# Side-chain replacements in an antibody Fv against a Chloroflexota PH domain-containing protein

Target sequence: MNREETLEWLDLILDATDRHEMMAIIRDSLGDFGGEFFETIDQEVSRYQAQNDQATADRLLEIARAVASLRQNRSENL

Starting Fv: VH: EVQLVESGGGLVQPGGSLRLSCAASGFTLNLKAMNWVRQAPGKGLEWVGEIISYPNSSTTHYAESVKGRFTISRDDSKNSLYLQMNSLKTEDTAVYYCARNRRGIEEGYNGPLGTGPWGQGTTVTVSS VL: DIVMTQTPLSLSVTPGQPASISCKSSQSVVSDDGRNNLNWVLQKPGQSPQRLIYEASRRASGVPDRFSGSGSGTDFTLKISRVEAEDVGVYYCMQRLKGVTFGQGTKLEIK

Backbone model:
Amino acid sequence: MNREETLEWLDLILDATDRHEMMAIIRDSLGDFGGEFFETIDQEVSRYQAQNDQATADRLLEIARAVASLRQNRSENL
Amino acid sequence: EVQLVESGGGLVQPGGSLRLSCAASGFTLNLKAMNWVRQAPGKGLEWVGEIISYPNSSTTHYAESVKGRFTISRDDSKNSLYLQMNSLKTEDTAVYYCARNRRGIEEGYNGPLGTGPWGQGTTVTVSS
Amino acid sequence: DIVMTQTPLSLSVTPGQPASISCKSSQSVVSDDGRNNLNWVLQKPGQSPQRLIYEASRRASGVPDRFSGSGSGTDFTLKISRVEAEDVGVYYCMQRLKGVTFGQGTKLEIK
């Protein structure tokens, strides 16, 4: 994903109503997470922290950790 | 510039069918949450359903009042959204809008729900 | 469907006075992460709806601080501390937990 695609994808996943749905969206996209995705999410975390919106920043960090975890598990199973 | 244009409305008898189209220009439907919303004469807004397009799949959700009768689809080659309406009832009489749903994280990028784009609407009249 | 019920359905307010709109859902709109999936939107005459409040109490970008939301679970309130002429329109509460459902709308007018 490039930066614009990442921002649109983050907008979609933030509306997930439970963790099962969130994980399903991440699994759908596992082949699409590159360096630009992680750079973009880190920039957005920093932006929300600077705006004193820690709730949004924490949600983004949860998503980033879930992405990293599922990518590692996929590699371990291959 | 970003635009949505609805078409395919008309007069139909109860039990009939119509297919509405929504042509998007200025953006692609990929990675978008697209909605159908209707407004009956003199009434408020009523959500009809959505299609959410992820990189490798899409999901649809429907209002209970239309579930089983209405189907949302898209055609990426035509950059168009569709609403197939079957088993139409008089209470389905409304102006139908397609709309791009923007969510919370992108208040600086995509904006809040309802900031655009909305089409001008297409009228469906279900009458004997 | 989760039914959203607004009161009042019409509101006439003198400029500079407060306004309050109630919204009640037929079942909880709380997601498993504790978020209230309750939004307030305004449809001004001849315009697309605009979001005022999301997650029950968080102001959308560019929304004046005279707008505030409160409530949790099934009972929610939108308050305008001092109504201005530009605030006229129809206010909807809207849930996003299970599909999307709008309240009936509250028409706000200036006295």

The target sequence comes from a PH domain-containing protein of Chloroflexota. The site is mostly helical and rich in acidic residues, with hydrophobic side chains between them. Heavy CDR1 and CDR2 cover target Glu5, Glu8, Trp9, Leu12, Ile25, Asp28 and Asp32, while heavy CDR3 lies around target Asp11, Leu14 and Tyr48. The light chain meets the stretch from target Leu14 to Asp18 and reaches target Asp53, Thr56 and Arg59.

All structures and binding effects here come from computation, not measurement. Numbering is sequential along each chain and follows no antibody scheme. Each candidate is compared with the template, the best design so far.

## Heavy p.Ser57His and p.Tyr109Trp

This pair is expected to hurt binding. In the template, heavy Ser57 hydrogen-bonds to target Asp28 through both backbone and side chain, while heavy Tyr109 has no stable contact. The candidate cannot be placed reliably on the target, so its contacts are unknown and neither replacement can be singled out.

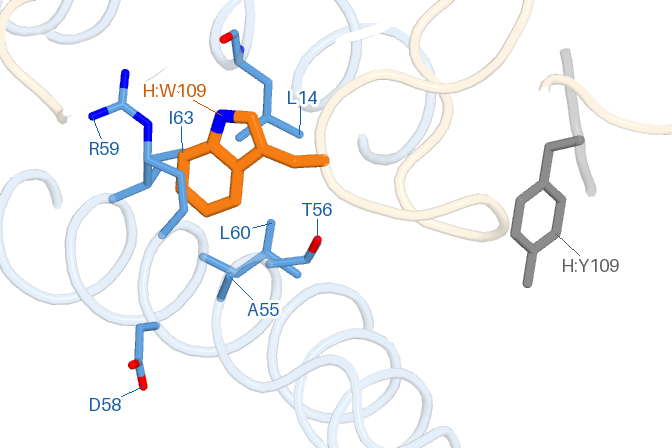
Heavy p.Tyr109Trp laid onto the template's pose, with the old side chain gray, the new one orange, and target residues including Leu14, Thr56 and Arg59 blue. These views use one predicted model apiece and draw its polar contacts as dashes; only those that persist from model to model count as bonds in the text.

## Heavy p.Ser57Thr and p.Glu106Asp

Little change is expected, and the template stays. Heavy Thr57 keeps the side-chain hydrogen bond to target Asp28 but loses the backbone one. Shortening heavy Glu106 to aspartate removes its packing against target Leu7. Both losses appear tolerable, at least together.

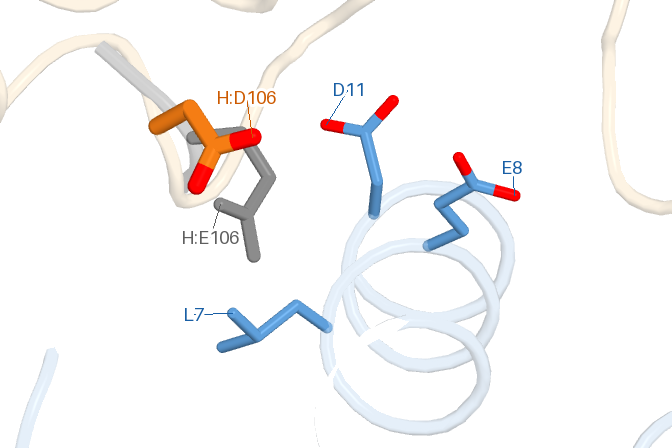
Heavy p.Glu106Asp beside target Leu7, Glu8 and Asp11.

## Heavy p.Ile52Tyr and p.Arg103Tyr

The two tyrosines are expected to hurt. Heavy Ile52 rests on target Leu12 in the template, and heavy Arg103 makes a backbone hydrogen bond to target Asp11 and a salt bridge to target Asp15. No dependable model of the new complex emerges. Added bulk or lost positive charge could be responsible.

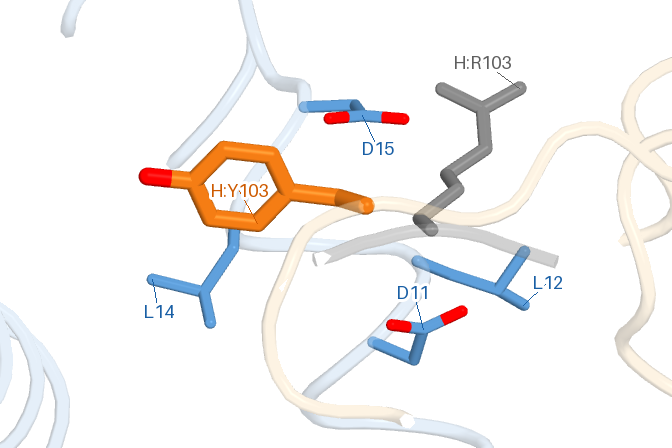
Heavy p.Arg103Tyr laid onto the template's pose, near target Asp11, Leu12, Leu14 and Asp15.

## Heavy p.Ser57Gly

On its own, this replacement is expected to hurt badly. Glycine removes the hydroxyl that heavy Ser57 offers target Asp28, and the candidate's placement becomes uncertain. Since threonine is tolerated here, the likely cost is the missing hydroxyl, perhaps compounded by a more flexible loop.

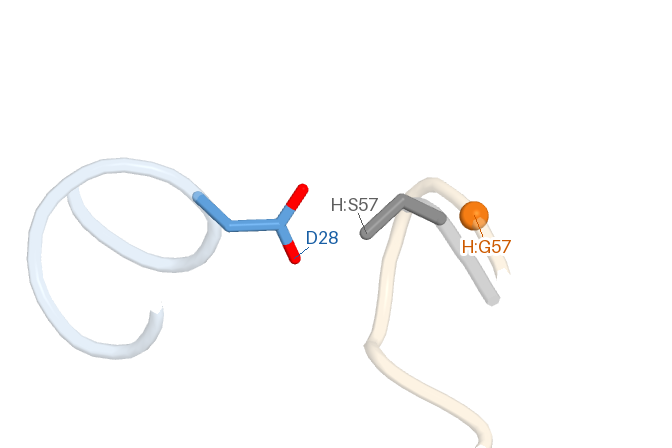
Heavy p.Ser57Gly next to target Asp28.

## Heavy p.Ile105Arg and light p.Ser31Gly

The expected effect is neutral, so neither replacement is kept. Heavy Ile105 sits against target Leu10, Asp11, Leu14 and Tyr48. Arginine instead touches target Leu7 and forms a salt bridge with target Glu44, close to the like charge of target Arg47. The backbone hydrogen bonds from heavy positions 103 and 105 to target Asp11 disappear, as does the contact of light Ser31 with target Thr17. The new salt bridge may offset these losses.

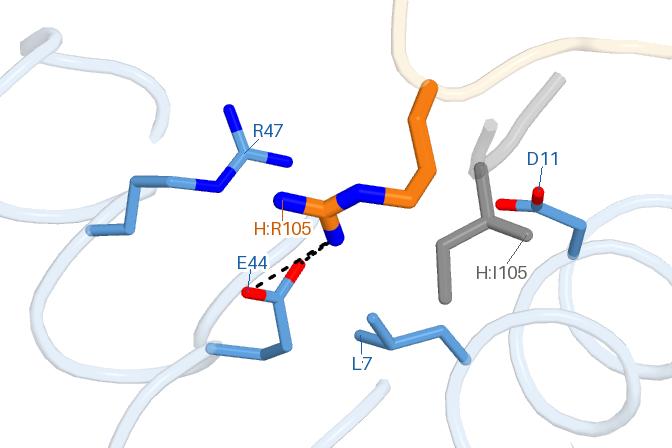
Heavy p.Ile105Arg with the old binder laid onto the new pose, among target Leu7, Asp11, Glu44 and Arg47.

## Heavy p.Ile105Asp and light p.Arg35Ile

This combination is expected to hurt severely, and it yields no trustworthy pose. Aspartate at heavy 105 would put a negative charge among target leucines and beside target Asp11. Isoleucine cannot reproduce the hydrogen bonds from light Arg35 to the backbone of target Leu14 and Ala16. Either could explain the decline.

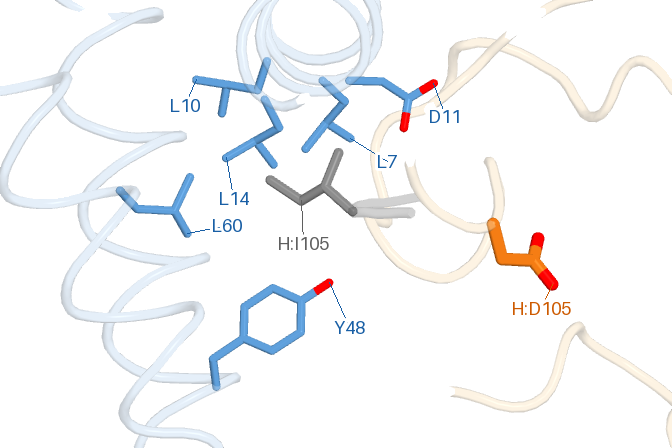
Heavy p.Ile105Asp laid onto the template's pose, near target Leu10, Asp11, Leu14 and Tyr48.

## Heavy p.Ile52Thr and p.Pro55Tyr

Together these are expected to hurt. The template sets heavy Ile52 against target Leu12 and heavy Pro55 against target Trp9, but the candidate's contacts remain unresolved. Threonine offers less hydrophobic surface, and tyrosine lacks proline's backbone constraint, so both are plausible causes.

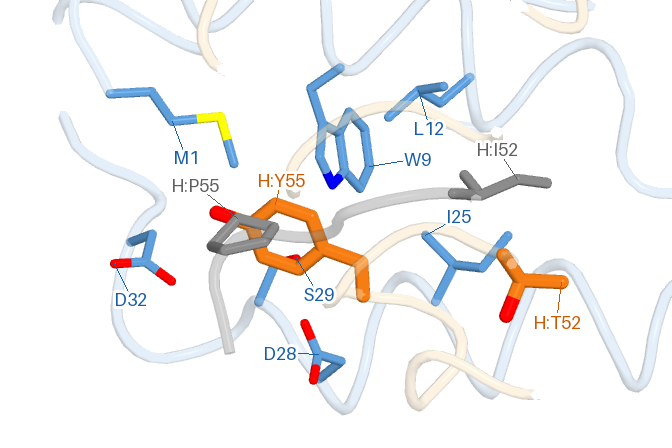
Heavy p.Pro55Tyr and p.Ile52Thr laid onto the template's pose, near target Trp9, Leu12, Ile25 and Asp28.

## Heavy p.Ser57Asp and light p.Arg35Pro

These replacements are expected to hurt a great deal. With no reliable geometry for the candidate, the explanation rests on the old contacts. Heavy Asp57 would face the like charge of target Asp28, and light Pro35 would forfeit arginine's hydrogen bonds to the target backbone.

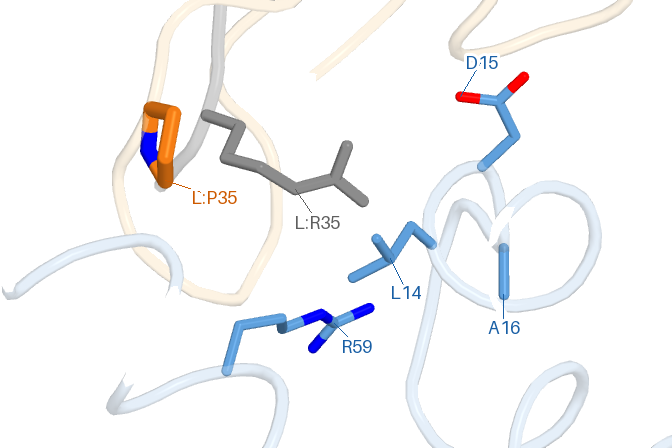
Light p.Arg35Pro laid onto the template's pose, beside target Leu14, Asp15, Ala16 and Arg59.

## Heavy p.Leu31Phe and light p.Arg35Tyr

Aromatic rings at both positions are expected to hurt greatly. Heavy Leu31 touches target Glu5 in the template, and light Arg35 bonds to the target backbone despite lying near target Arg59. The candidate has no convincing placement. Any relief from that charge repulsion seems outweighed by lost bonds or poorer fit.

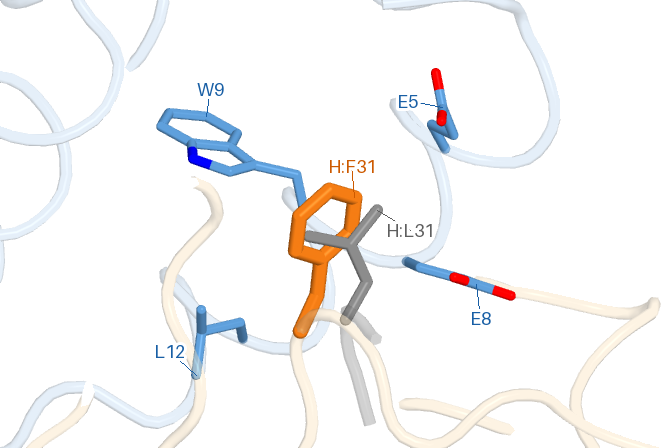
Heavy p.Leu31Phe among target Glu5, Glu8, Trp9 and Leu12.

## Heavy p.Gly104Tyr and p.Gly108Tyr

This pair is expected to help, and the candidate becomes the template. Heavy Tyr104 keeps glycine's backbone hydrogen bond to target Asp11, adds one to target Tyr48, and packs against target Leu14. Heavy Gly108 has no stable contact, whereas tyrosine there hydrogen-bonds to target Arg3 and lies against target Arg3, Leu7 and Arg47. The rings probably fill space that the glycines leave open, though their separate contributions are unknown.

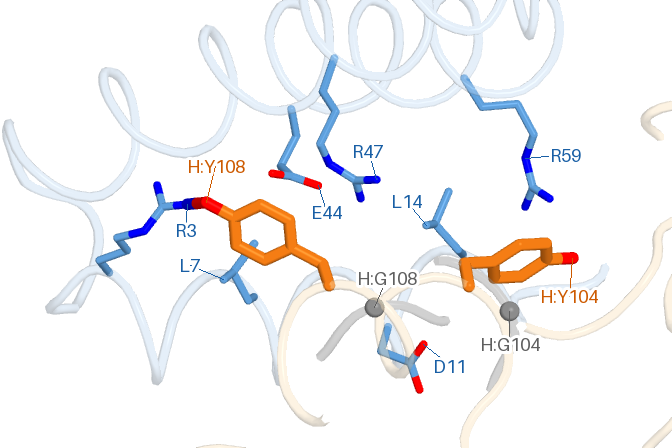
Heavy p.Gly104Tyr and p.Gly108Tyr with target Arg3, Leu7, Asp11, Leu14 and Arg47.

## Light p.Asn37Leu

Leucine here is expected to help, and it joins the two tyrosines in the template. Light Asn37 makes no lasting contact, but leucine rests against target Thr17. Nearby, light Ser31 gains a hydrogen bond to the backbone of target Thr17, and light Asp32 gains hydrogen bonds to target Arg19 while escaping the like charge of target Asp18. Heavy Ile52 loses its packing with target Leu12. A nonpolar contact may settle light CDR1 against this target loop.

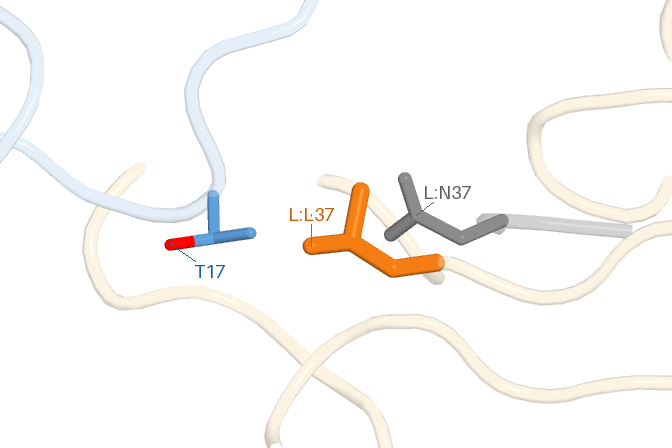
Light p.Asn37Leu beside target Thr17.

## Heavy p.Pro55Gly

This single replacement is expected to hurt sharply. The proline ring lies against target Trp9, and glycine offers no contact in its place. Neighbouring heavy Asn56 also loses hydrogen bonds to target Asp32 and the backbone of target Asp28. Proline therefore seems both to supply packing and to hold the loop in shape.

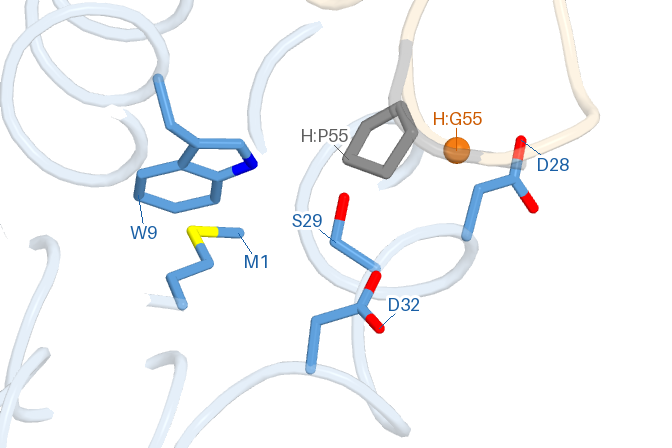
Heavy p.Pro55Gly near target Trp9, Asp28 and Asp32.

## Heavy p.Tyr104Arg and light p.Arg35Tyr

The exchange is expected to hurt. Heavy Arg104 retains the backbone bond to target Asp11 but gives up tyrosine's contacts with target Leu14, Tyr48 and Arg59. Light Tyr35 loses the bonds to the backbone of target Leu14 and Ala16, and light Ser31 and Asp32 lose theirs to target Thr17 and Arg19. Both new side chains hydrogen-bond to target Thr56, and heavy Ile52 regains target Leu12, apparently without making up the difference.

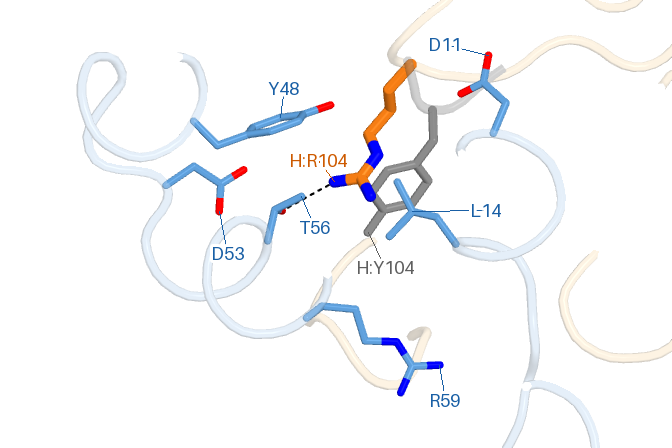
Heavy p.Tyr104Arg among target Asp11, Leu14, Tyr48, Thr56 and Arg59.

## Heavy p.Tyr54Phe and p.Arg103Phe

Binding is expected to stay about level, and the template is retained. Heavy Phe54 covers target Leu12, Ile25 and Asp28 as tyrosine does, suggesting that the hydroxyl is dispensable. Heavy Phe103 still touches target Asp11 but lacks the salt bridge that arginine makes to it in this template.

Elsewhere, heavy Ile52 regains target Leu12, heavy Pro55 and Asn56 lose contacts with target Trp9 and Asp28, and heavy Glu50 approaches the like charge of target Glu21. The contacts do not explain why this costs so little.

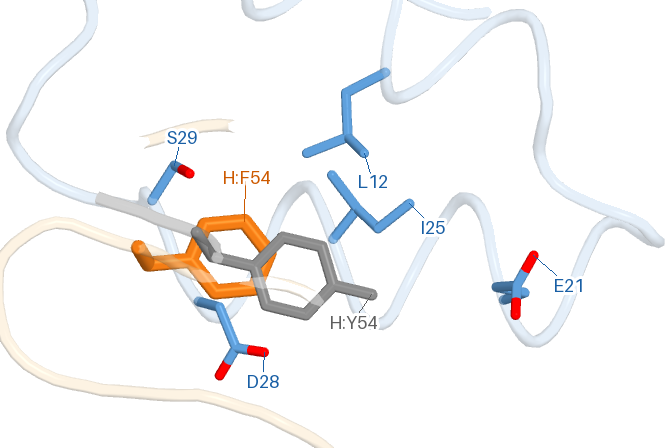
Heavy p.Tyr54Phe with target Leu12, Glu21, Ile25 and Asp28.

## Heavy p.Asn30Leu

This replacement is expected to hurt. Heavy Asn30 only grazes target Glu8, and leucine makes no consistent contact, so the interface offers no clear explanation.

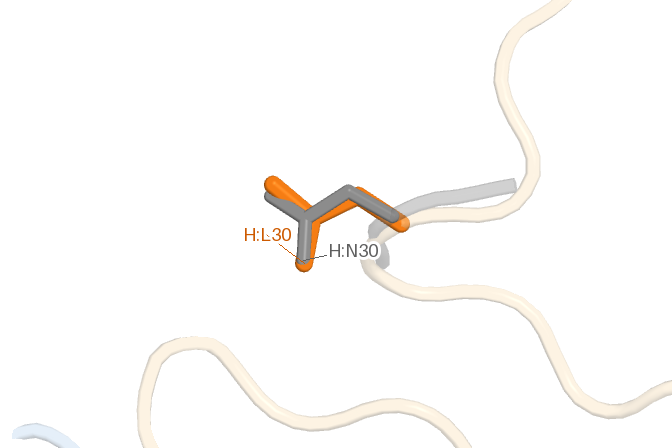
Heavy p.Asn30Leu, with no target residue close enough to be drawn.

## Heavy p.Asn56Lys

Lysine is expected to make little difference and is not carried forward. It keeps the bond from its own backbone to target Asp28 and trades asparagine's hydrogen bond to target Asp32 for a salt bridge. Its side chain bonds to the target backbone at Leu30 instead of Asp28. The two polar arrangements appear roughly equivalent.

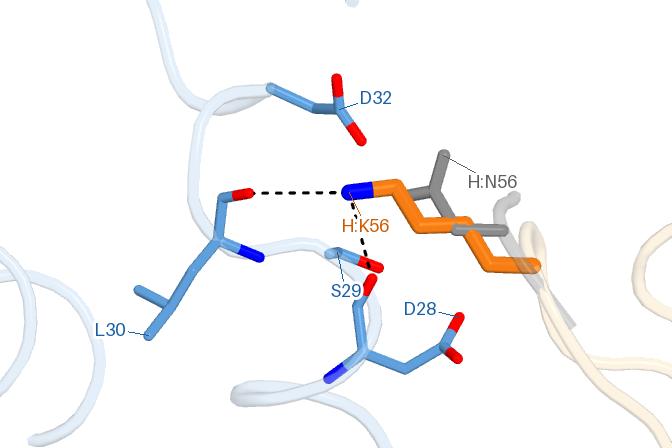
Heavy p.Asn56Lys beside target Asp28, Ser29, Leu30 and Asp32.

## Heavy p.Ile52Ala and p.Ser57His

Together these are expected to hurt severely. Heavy Ala52 loses isoleucine's faint contacts with target Leu12 and Glu21. Heavy His57 touches and hydrogen-bonds to target Asp28, but the backbone bonds from heavy 56 and 57 to that residue vanish. Heavy Leu31 and Pro55 also leave target Trp9, although heavy Lys32 gains packing with target Glu8. A bulkier side chain at heavy 57, less support from heavy 52, or both may displace the loop.

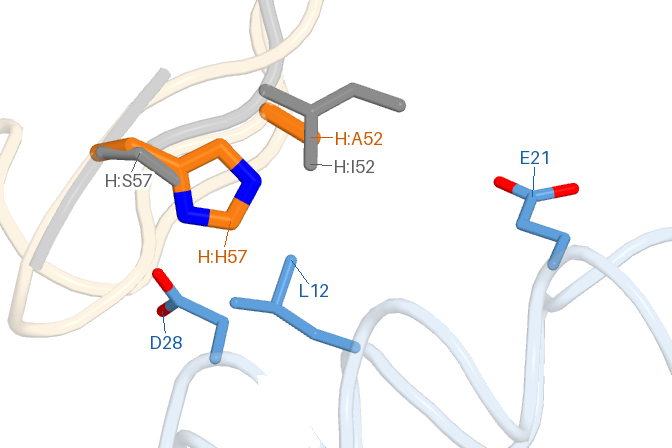
Heavy p.Ser57His and p.Ile52Ala near target Leu12, Glu21 and Asp28.

## The resulting design

The best design carries heavy p.Gly104Tyr, heavy p.Gly108Tyr and light p.Asn37Leu. Relative to the starting Fv, these are together expected to help greatly. Confidence in the modelled interface is moderate.

Final Fv: VH: EVQLVESGGGLVQPGGSLRLSCAASGFTLNLKAMNWVRQAPGKGLEWVGEIISYPNSSTTHYAESVKGRFTISRDDSKNSLYLQMNSLKTEDTAVYYCARNRRYIEEYYNGPLGTGPWGQGTTVTVSS VL: DIVMTQTPLSLSVTPGQPASISCKSSQSVVSDDGRNLLNWVLQKPGQSPQRLIYEASRRASGVPDRFSGSGSGTDFTLKISRVEAEDVGVYYCMQRLKGVTFGQGTKLEIK

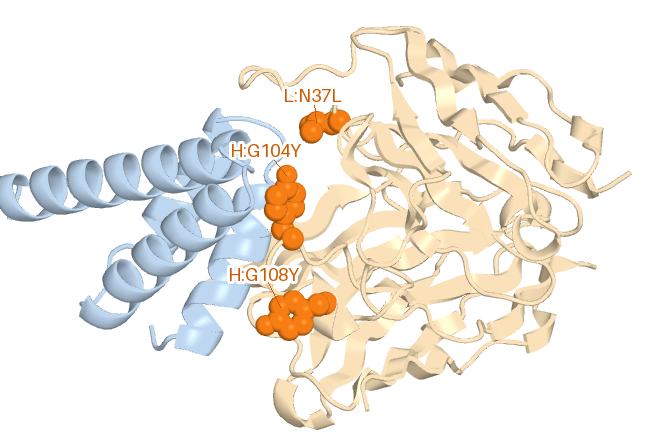
The whole final complex, with the target pale blue, the binder pale orange, and side chains that differ from the start as orange spheres.

## What this target wants from a binder

The predictions favor a heavy CDR3 that offers backbone hydrogen bonds to target Asp11 and broad packing around target Leu14, as heavy Tyr104 and Ile105 do. Heavy Tyr108 belongs to the favored pair, but its contacts do not persist in the final model. Basic side chains complement the target's acids: heavy Lys32 meets Glu8, heavy Arg103 meets Asp11, and heavy Arg102 and light Arg96 meet Asp15.

In heavy CDR2, the predictions favor proline at 55 against target Trp9 and a small hydroxyl side chain at 57 facing target Asp28. Heavy 54 appears to accept tyrosine or phenylalanine, and heavy 56 asparagine or lysine. In light CDR1, they favor leucine at 37 against target Thr17, with light Arg35 bonding to the target backbone.

The clearest things to avoid are glycine at heavy 55 or 57 and leucine at heavy 30, each expected to hurt on its own. Aspartate at heavy 57 or 105, histidine at heavy 57, and replacements of heavy Ile52 or light Arg35 also look unfavorable, though that evidence comes only from paired changes.